Interviewer: What are the two sequences?

Designer: The target, a DUF1652 domain-containing protein from the Pseudomonas syringae group, is: MYSKPDLQRILETAFSPSRCECVMAANDTFSVKLLNPESGDLQLYVTGMPLSELSTSRSIARLVLSLKEQRDLMGQMELSMKRLG

The starting binder, a nanobody numbered sequentially along its chain, is: QVQLQESGGGLVQAGGSLRLSCAASGSIYLYIRLGWYRQAPGKQREFVAISVAQRTDYAGSVKGRFTISRDNAKNTVYLQMNSLEPEDTAVYYCNVRRSSTDYWGQGTQVTVSA

In silico complex, binder last:
């Protein structure tokens, strides 16, 4: 079981080169915001994830991989979302 | 394999509202795309709404009337349908996508009477 400061550090370093802002909310949820490190533009923002997702190194790795995939999709989606279906 | 169960469909008069829910057996925030599609009798299944992280998009015919939303902590996707018209009558399907694989619910019937 990781401490909240350790979880913060792990998440904030997991998404390089993106700048990560991680917030741990009082209702046992957390959010991840990924920003372009040069422009500051938003790349990804996911909220309301249960802290239990961060309980093991395996579940953390799974989450990090999934959020990276979503970040990459968002970078492509400006064009994809304009095409329906 | 994720399981999806839609609920909240029914019969409603034109101008009314319904809220559809889709309960997922797994963590929806791990899927790259969540969506709603619909199929009217004799027609092909058509796109209604999608949610990707913080972004949403809609079919033109429902924009301004329908709203997709989600509750990541409850693993639930929603479709709020306002100002319903008879042309909205269809079976509504919840969809989630991971990598290149789509998963579908069994659908919930929405019927809008004049």
């Amino acid at each position: 079981m990781y401490s909240k400061p350790d979880l913060q550090r792990i998440l904030e370093t997991a998404f390089s080169p993106s700048r990560c802002e991680c917030v741990m909310a009082a209702n046992d949820t957390f959010s991840v915001k990924l920003l372009n490190p040069e422009s500051g533009d938003l790349q990804l923002y996911v909220t309301g994830m249960p802290l239990s997702e961060l309980s093991t190194s395996r579940s953390i790795a799974r989450l990090v991989l999934s959020l990276k995939e979503q970040r990459d999709l968002m970078g492509q989606m400006e064009l994809s979302m304009k095409r329906l279906g | 394999q994720v399981q999806l169960q839609e609920s909240g469909g029914g019969l409603v008069q034109a101008g009314g509202s319904l809220r559809l829910s889709c309960a997922a057996s797994g963590s929806i925030y791990l899927y790259i795309r969540l969506g709603w599609y619909r199929q009217a009798p004799g027609k092909q299944r058509e796109f209604v709404a999608i949610s990707v992280a913080q972004r949403t998009d809609y079919a033109g015919s429902v924009k301004g009337r329908f709203t997709i939303s989600r509750d990541n902590a409850k693993n639930t996707v929603y479709l709020q349908m306002n100002s319903l018209e008879p042309e909205d009558t269809a079976v509504y399907y919840c969809n989630v996508r991971r990598s290149s694989t789509d998963y579908w619910g069994q659908g919930t019937q929405v019927t809008v009477s004049a």

Interviewer: Where does it sit?

Designer: CDR1 lies against target helices carrying E53, R62, L63, S66, E69, Q70 and L73. CDR2 reaches helical M74, M77 and M81, plus L42 and the strand residues L44 and Y45. The binder's framework residues N72 and A73 hydrogen-bond to the target backbone at T47 and G48. Plausible as they may be, all these structures and binding effects are computed, not measured.

Interviewer: Is L30->F, in CDR1, likely to make the binder stickier toward the target?

Designer: No, likely far less sticky. Phenylalanine touches the same target residues as leucine, R62, L63 and S66, and keeps the backbone hydrogen bond to S66. Binder A53 even gains target M74. The contacts don't explain the drop, though a rigid ring may fit this helix poorly. The start remains the parent sequence.

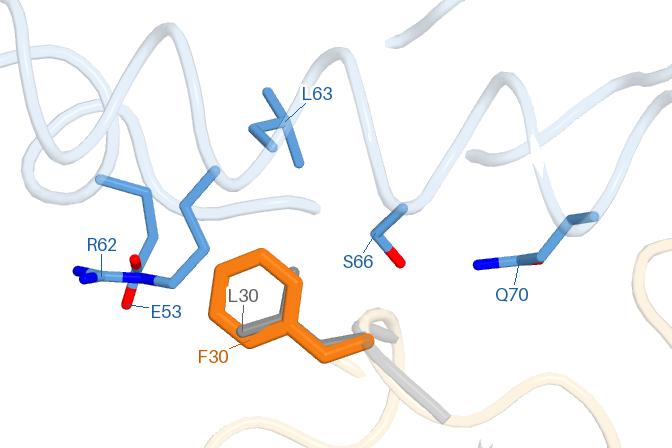
L30->F beside target E53, R62, L63, S66 and Q70, with the old side chain gray, the new one orange and target residues blue. Throughout, dashed lines are the polar contacts of just the one model drawn; the description keeps to bonds found in a majority of the models.

Interviewer: Is Y31->E, next door, expected to increase affinity?

Designer: No; a large decrease is expected. Tyrosine only grazes target S66 and Q70, yet with glutamate the candidate has no reliable placement. Perhaps the ring supports CDR1's shape, or a negative charge is unwelcome there.

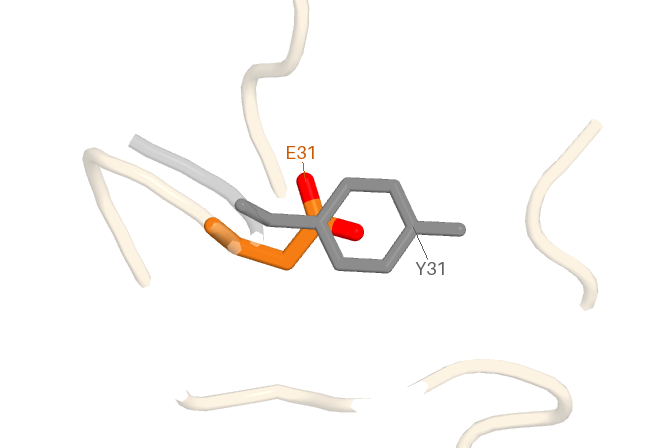
Y31->E, with no target residue near enough to be drawn.

Interviewer: What is the expected affinity change for Y29->F, also in CDR1?

Designer: A decrease. The ring still rests against target M49, P50, E53 and L63, and the backbone still bonds to Q70. What disappears is the hydroxyl and its hydrogen bond to E53, which is the probable cost.

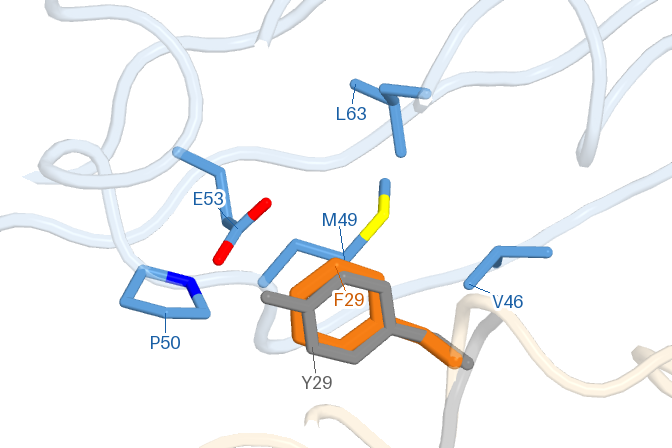
Y29->F among target V46, M49, P50, E53 and L63.

Interviewer: Is V52->S, in CDR2, likely to make it stickier?

Designer: No, likely less sticky. Valine nestles against target L73, M74 and M77, while serine holds no lasting contact. Binder Q54 shifts toward M74 and loses target Y45, hydrogen bond included, and binder R55 loses M74. A new hydrogen bond from binder S99 to target E69 doesn't compensate. A polar hydroxyl probably suits this greasy patch badly.

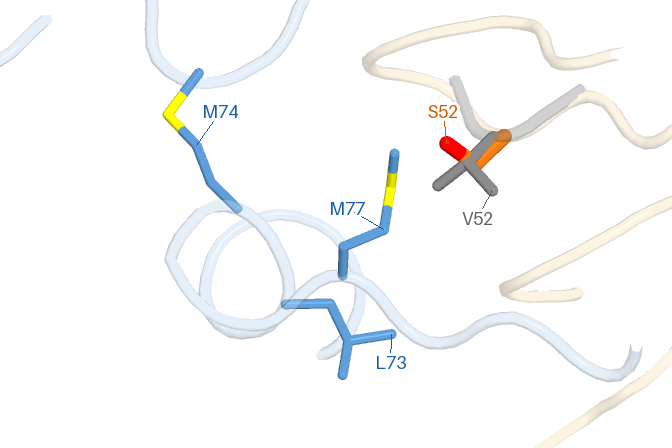
V52->S facing target L73, M74 and M77.

Interviewer: Is V52->S + A53->V + Q54->W expected to increase affinity?

Designer: No; a large decrease is expected. In the parent sequence this CDR2 stretch spans the target's hydrophobic helix face and L42, L44 and Y45. The candidate cannot be placed with any certainty. Serine is already unfavorable alone, and two bulkier neighbors may add crowding, but their shares can't be separated.

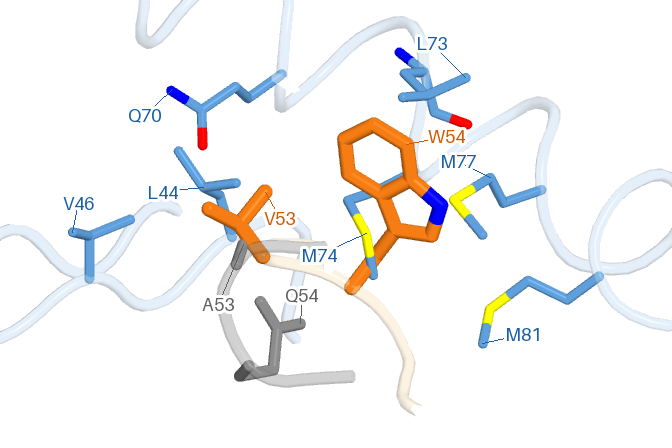
A53->V and Q54->W, laid onto the earlier design's pose, near target L44, V46, Q70, L73, M74, M77 and M81.

Interviewer: What affinity change is expected for Q54->I alone?

Designer: A decrease. Glutamine lies along target L42, L44 and Y45 and hydrogen-bonds to the Y45 backbone. Isoleucine still touches L42 and Y45, but its side chain cannot make that bond, and both it and binder A53 lose L44. The strand edge appears to want a polar partner.

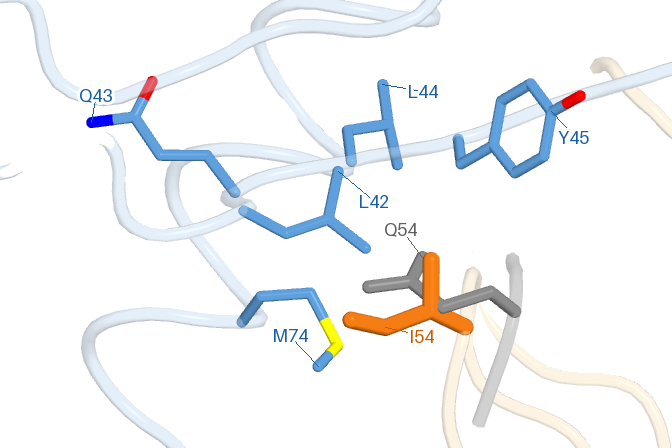
Q54->I beside target L42, Q43, L44, Y45 and M74.

Interviewer: Is L30->G likely to make the binder stickier?

Designer: No, likely much less sticky. Glycine removes the side chain that meets target R62, L63 and S66, and no dependable binding position emerges. It may also loosen the loop. With phenylalanine faring badly too, leucine's size and shape seem to matter.

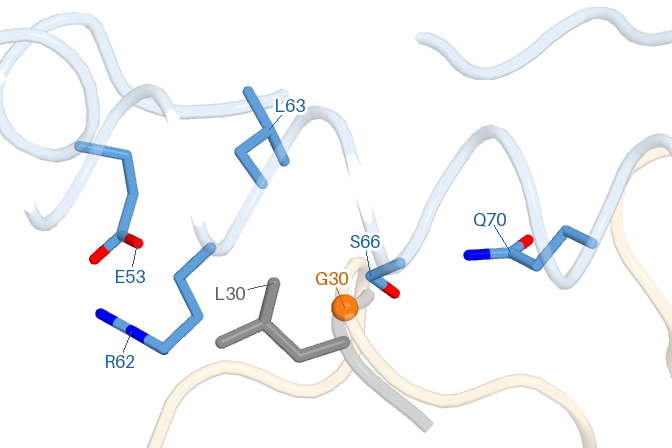
L30->G near target E53, R62, L63, S66 and Q70.

Interviewer: Is Q54->F expected to raise affinity?

Designer: No; a decrease is expected. The ring reaches further than glutamine, adding target Q43 and M74 to L42, L44 and Y45, but the Y45 hydrogen bond is gone. Binder A53 also loses L44, and L30 loses its side-chain contact with S66. As with isoleucine, hydrophobic contact doesn't seem to replace that bond.

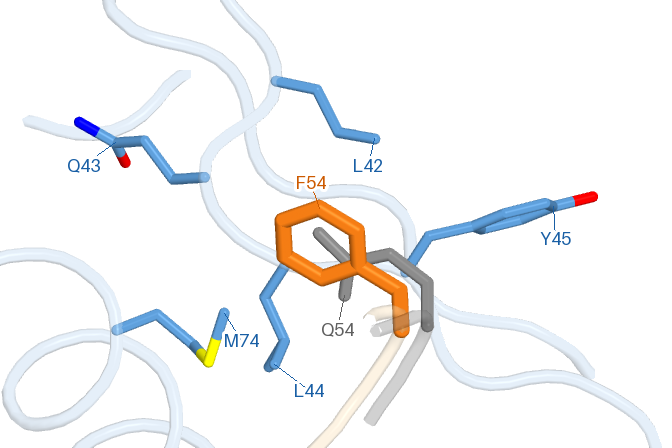
Q54->F against target L42, Q43, L44, Y45 and M74.

Interviewer: What is the expected affinity change for A53->I?

Designer: A decrease. Alanine touches target L44 on the strand, whereas isoleucine meets L73 and M74 on the helix. Binder L30 eases off target S66, I32 loses Q70, and R55 loses M74. I infer that the branched side chain is too large to sit there without displacing its neighbors.

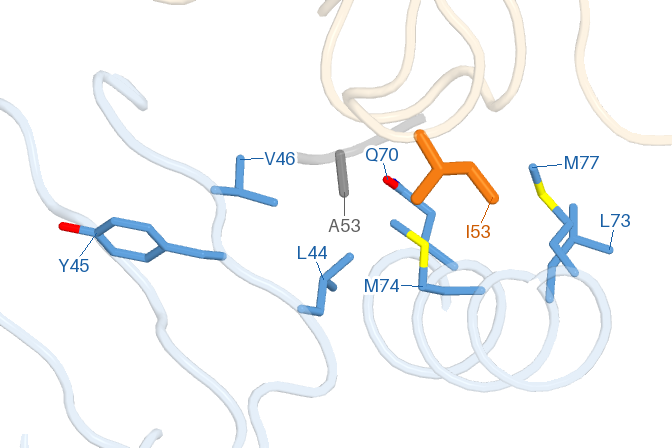
A53->I amid target L44, Y45, V46, Q70, L73, M74 and M77.

Interviewer: Is I50->E, in CDR2, likely to make it stickier?

Designer: No, likely about unchanged. Isoleucine touches target M81, and glutamate finds no regular partner. Binder L30 and I32 lose some contact with target S66 and Q70 as well. The M81 contact looks dispensable, but with no gain the parent sequence stays.

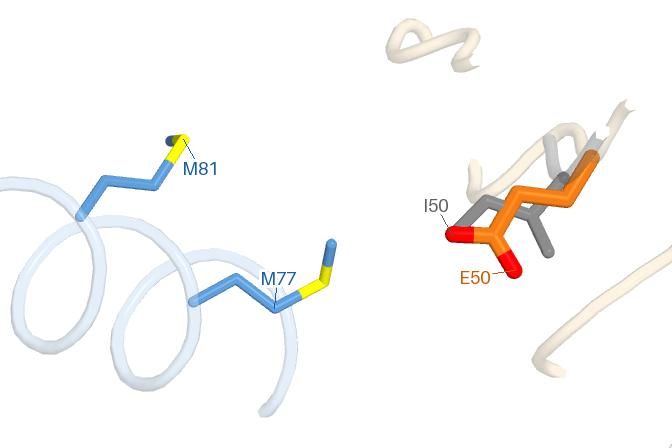
I50->E near target M77 and M81.

Interviewer: Is Y29->L + Y31->W + R55->K expected to increase affinity?

Designer: No; a decrease is expected. Leucine at 29 loses target P50 and the E53 hydrogen bond, and its backbone bonds to S66 instead of Q70. Binder L30 gives up L63 and S66, backbone bond included, although binder S27 gains a bond to E53. Tryptophan skims S66 and Q70 as tyrosine does, and lysine in CDR2 keeps M74 but drops M81. The rearranged CDR1 is a plausible cause, but no substitution is isolated.

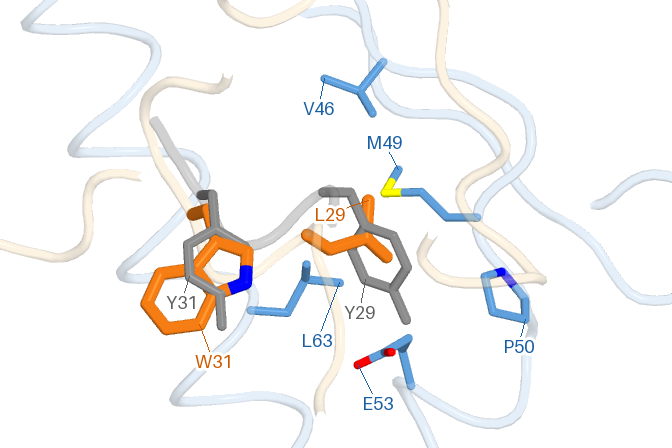
Y29->L and Y31->W, with target V46, M49, P50, E53 and L63.

Interviewer: What affinity change is expected for I32->F + Q54->R + A59->Y?

Designer: A decrease. The binder shifts on the target. In CDR1, isoleucine touches target E69, Q70 and L73, while phenylalanine leaves E69 and extends to M74 and M77. Arginine retains only Y45, without the hydrogen bond, and position 59 in CDR2 stays off the interface. Binder V52 loses M74 and A53 loses L44. The missing bond echoes the other substitutions at 54, though the new ring could also contribute.

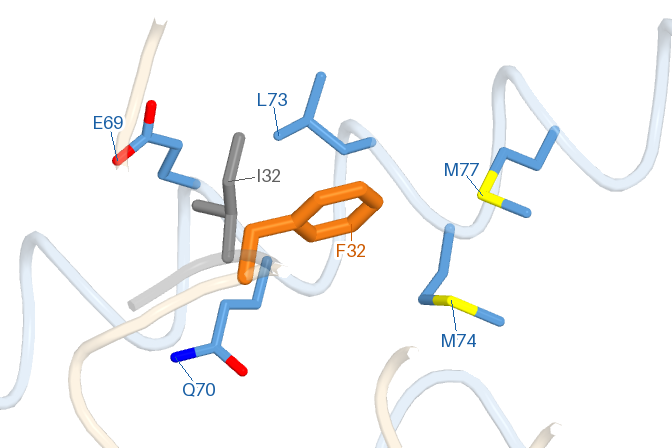
I32->F beside target E69, Q70, L73, M74 and M77.

Interviewer: Is I50->M likely to make the binder stickier?

Designer: Yes, likely stickier. Methionine gives up isoleucine's contact with target M81 and just brushes M77, while binder L30 loses its side-chain contact with S66. Those changes don't account for a gain. A flexible, nonpolar chain may simply settle more easily beside the target's methionines. This candidate becomes the parent sequence.

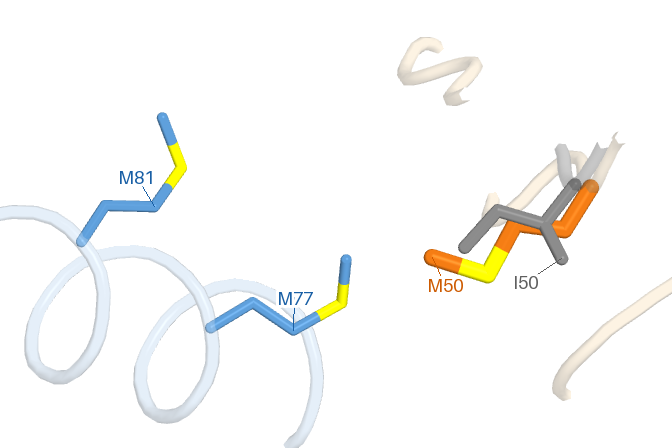
I50->M near target M77 and M81.

Interviewer: Is S27->Y, in CDR1, expected to increase affinity?

Designer: No; a large decrease is expected. Serine makes glancing contact with target E53, and tyrosine adds only a similarly faint one with R62. So little changes that the contacts leave the result unexplained. The bulky ring might disturb the loop.

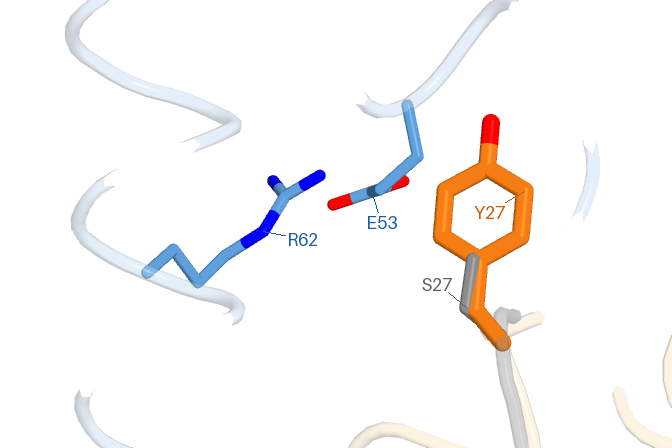
S27->Y near target E53 and R62.

Interviewer: What is the expected affinity change for Y29->F, now that the parent sequence carries M50?

Designer: A decrease again. The ring contacts and the backbone bond to target Q70 survive, and binder M50 even sits closer against M77, but the hydrogen bond to E53 is lost. The same result in two backgrounds strengthens the case for the hydroxyl.

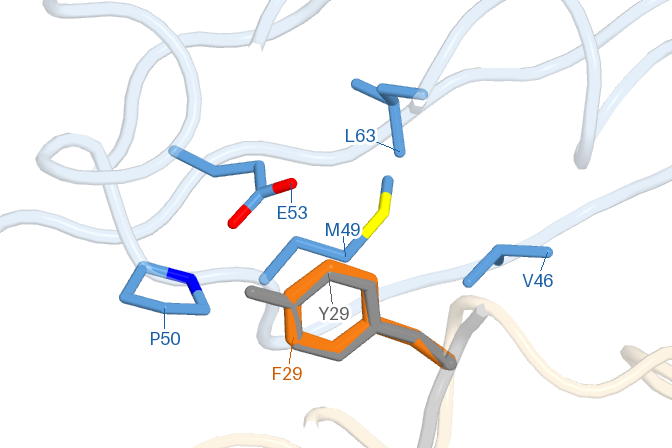
Y29->F in the M50 background, among target V46, M49, P50, E53 and L63.

Interviewer: Is R98->N, in CDR3, likely to make it stickier?

Designer: Yes, likely stickier. Neither arginine nor asparagine has a persistent contact with the target, so any explanation is indirect. Removing a positive charge could ease repulsion from target R62, or asparagine could suit the loop better. The parent sequence now carries M50 and N98.

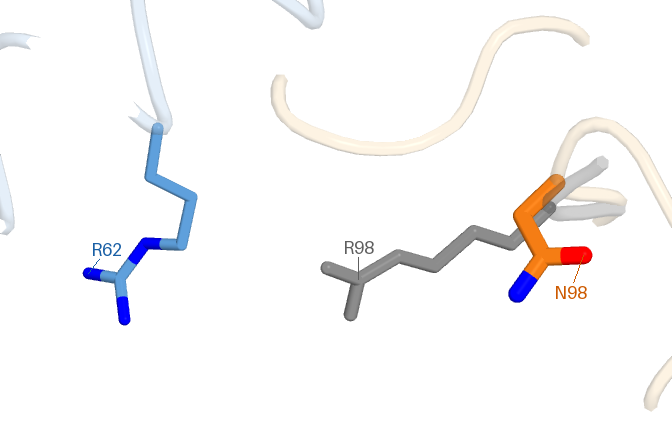
R98->N with target R62.

Interviewer: Is I32->L + V52->A + R55->L expected to increase affinity?

Designer: Yes, an increase is expected. Leucine at 32 keeps target E69 and Q70 but leaves L73. Alanine at 52 retreats from valine's L73, M74 and M77 to a light touch on M74. At 55, arginine spans M74, M77 and M81, while leucine meets just M77. Binder A53 and Q54 both gain M74, and Q54 stops leaning on Y45 while keeping the hydrogen bond to its backbone.

Unlike serine, alanine shrinks position 52 without adding polarity, and leucine at 55 removes a charge from a methionine-rich surface. Together they may let CDR2 seat better, but none of the three can be credited separately. All are carried forward.

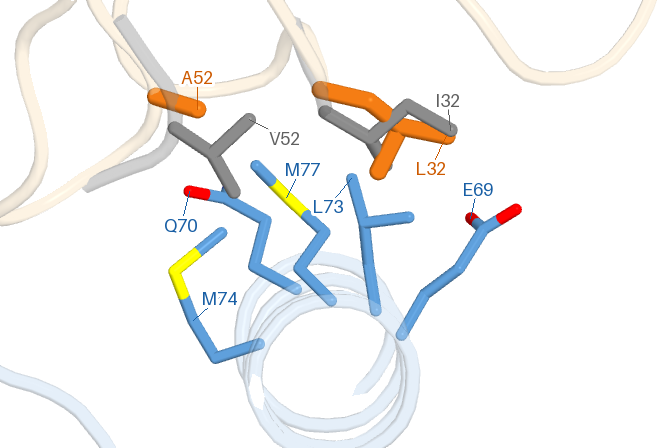
I32->L and V52->A beside target E69, Q70, L73, M74 and M77.

Interviewer: Which design comes out best overall?

Designer: That one, with I32->L + I50->M + V52->A + R55->L + R98->N relative to the start. It is predicted to bind far better, and its interface is modelled with confidence. Its sequence is: QVQLQESGGGLVQAGGSLRLSCAASGSIYLYLRLGWYRQAPGKQREFVAMSAAQLTDYAGSVKGRFTISRDNAKNTVYLQMNSLEPEDTAVYYCNVRNSSTDYWGQGTQVTVSA

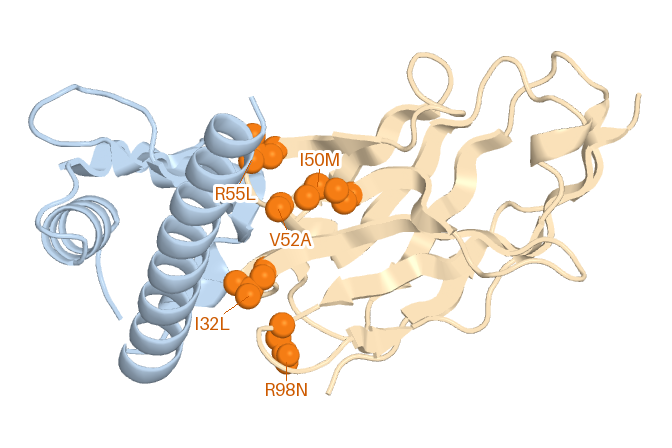
The whole final complex, target pale blue and binder pale orange, with side chains that differ from the start as orange spheres.

Interviewer: So what does this target want from a binder?

Designer: In CDR1, the predictions favor tyrosine at 29, with its ring on target M49, P50 and L63 and its hydroxyl bonded to E53. They favor leucine at 30 against target R62 and L63, and an aliphatic residue at 32 beside E69 and Q70. The backbone bonds from binder 29 and 30 to target Q70 and S66 persist in the best design, as do those from framework N72 and A73 to target T47 and G48.

In CDR2, they favor a small alanine at 53 between target L44 and M74, and glutamine at 54 to bond with the Y45 backbone. Toward the target's methionines, they favor methionine at 50 and, as a set with L32, alanine at 52 and leucine at 55. Away from direct contact, asparagine is preferred to arginine at 98.

They disfavor a large ring at 27 or 30, glycine at 30, glutamate at 31, serine at 52, bulk at 53, and losing the side-chain hydrogen bonds at 29 or 54. Preserving those bonds with well-fitting neighbors appears to matter more than touching additional target residues.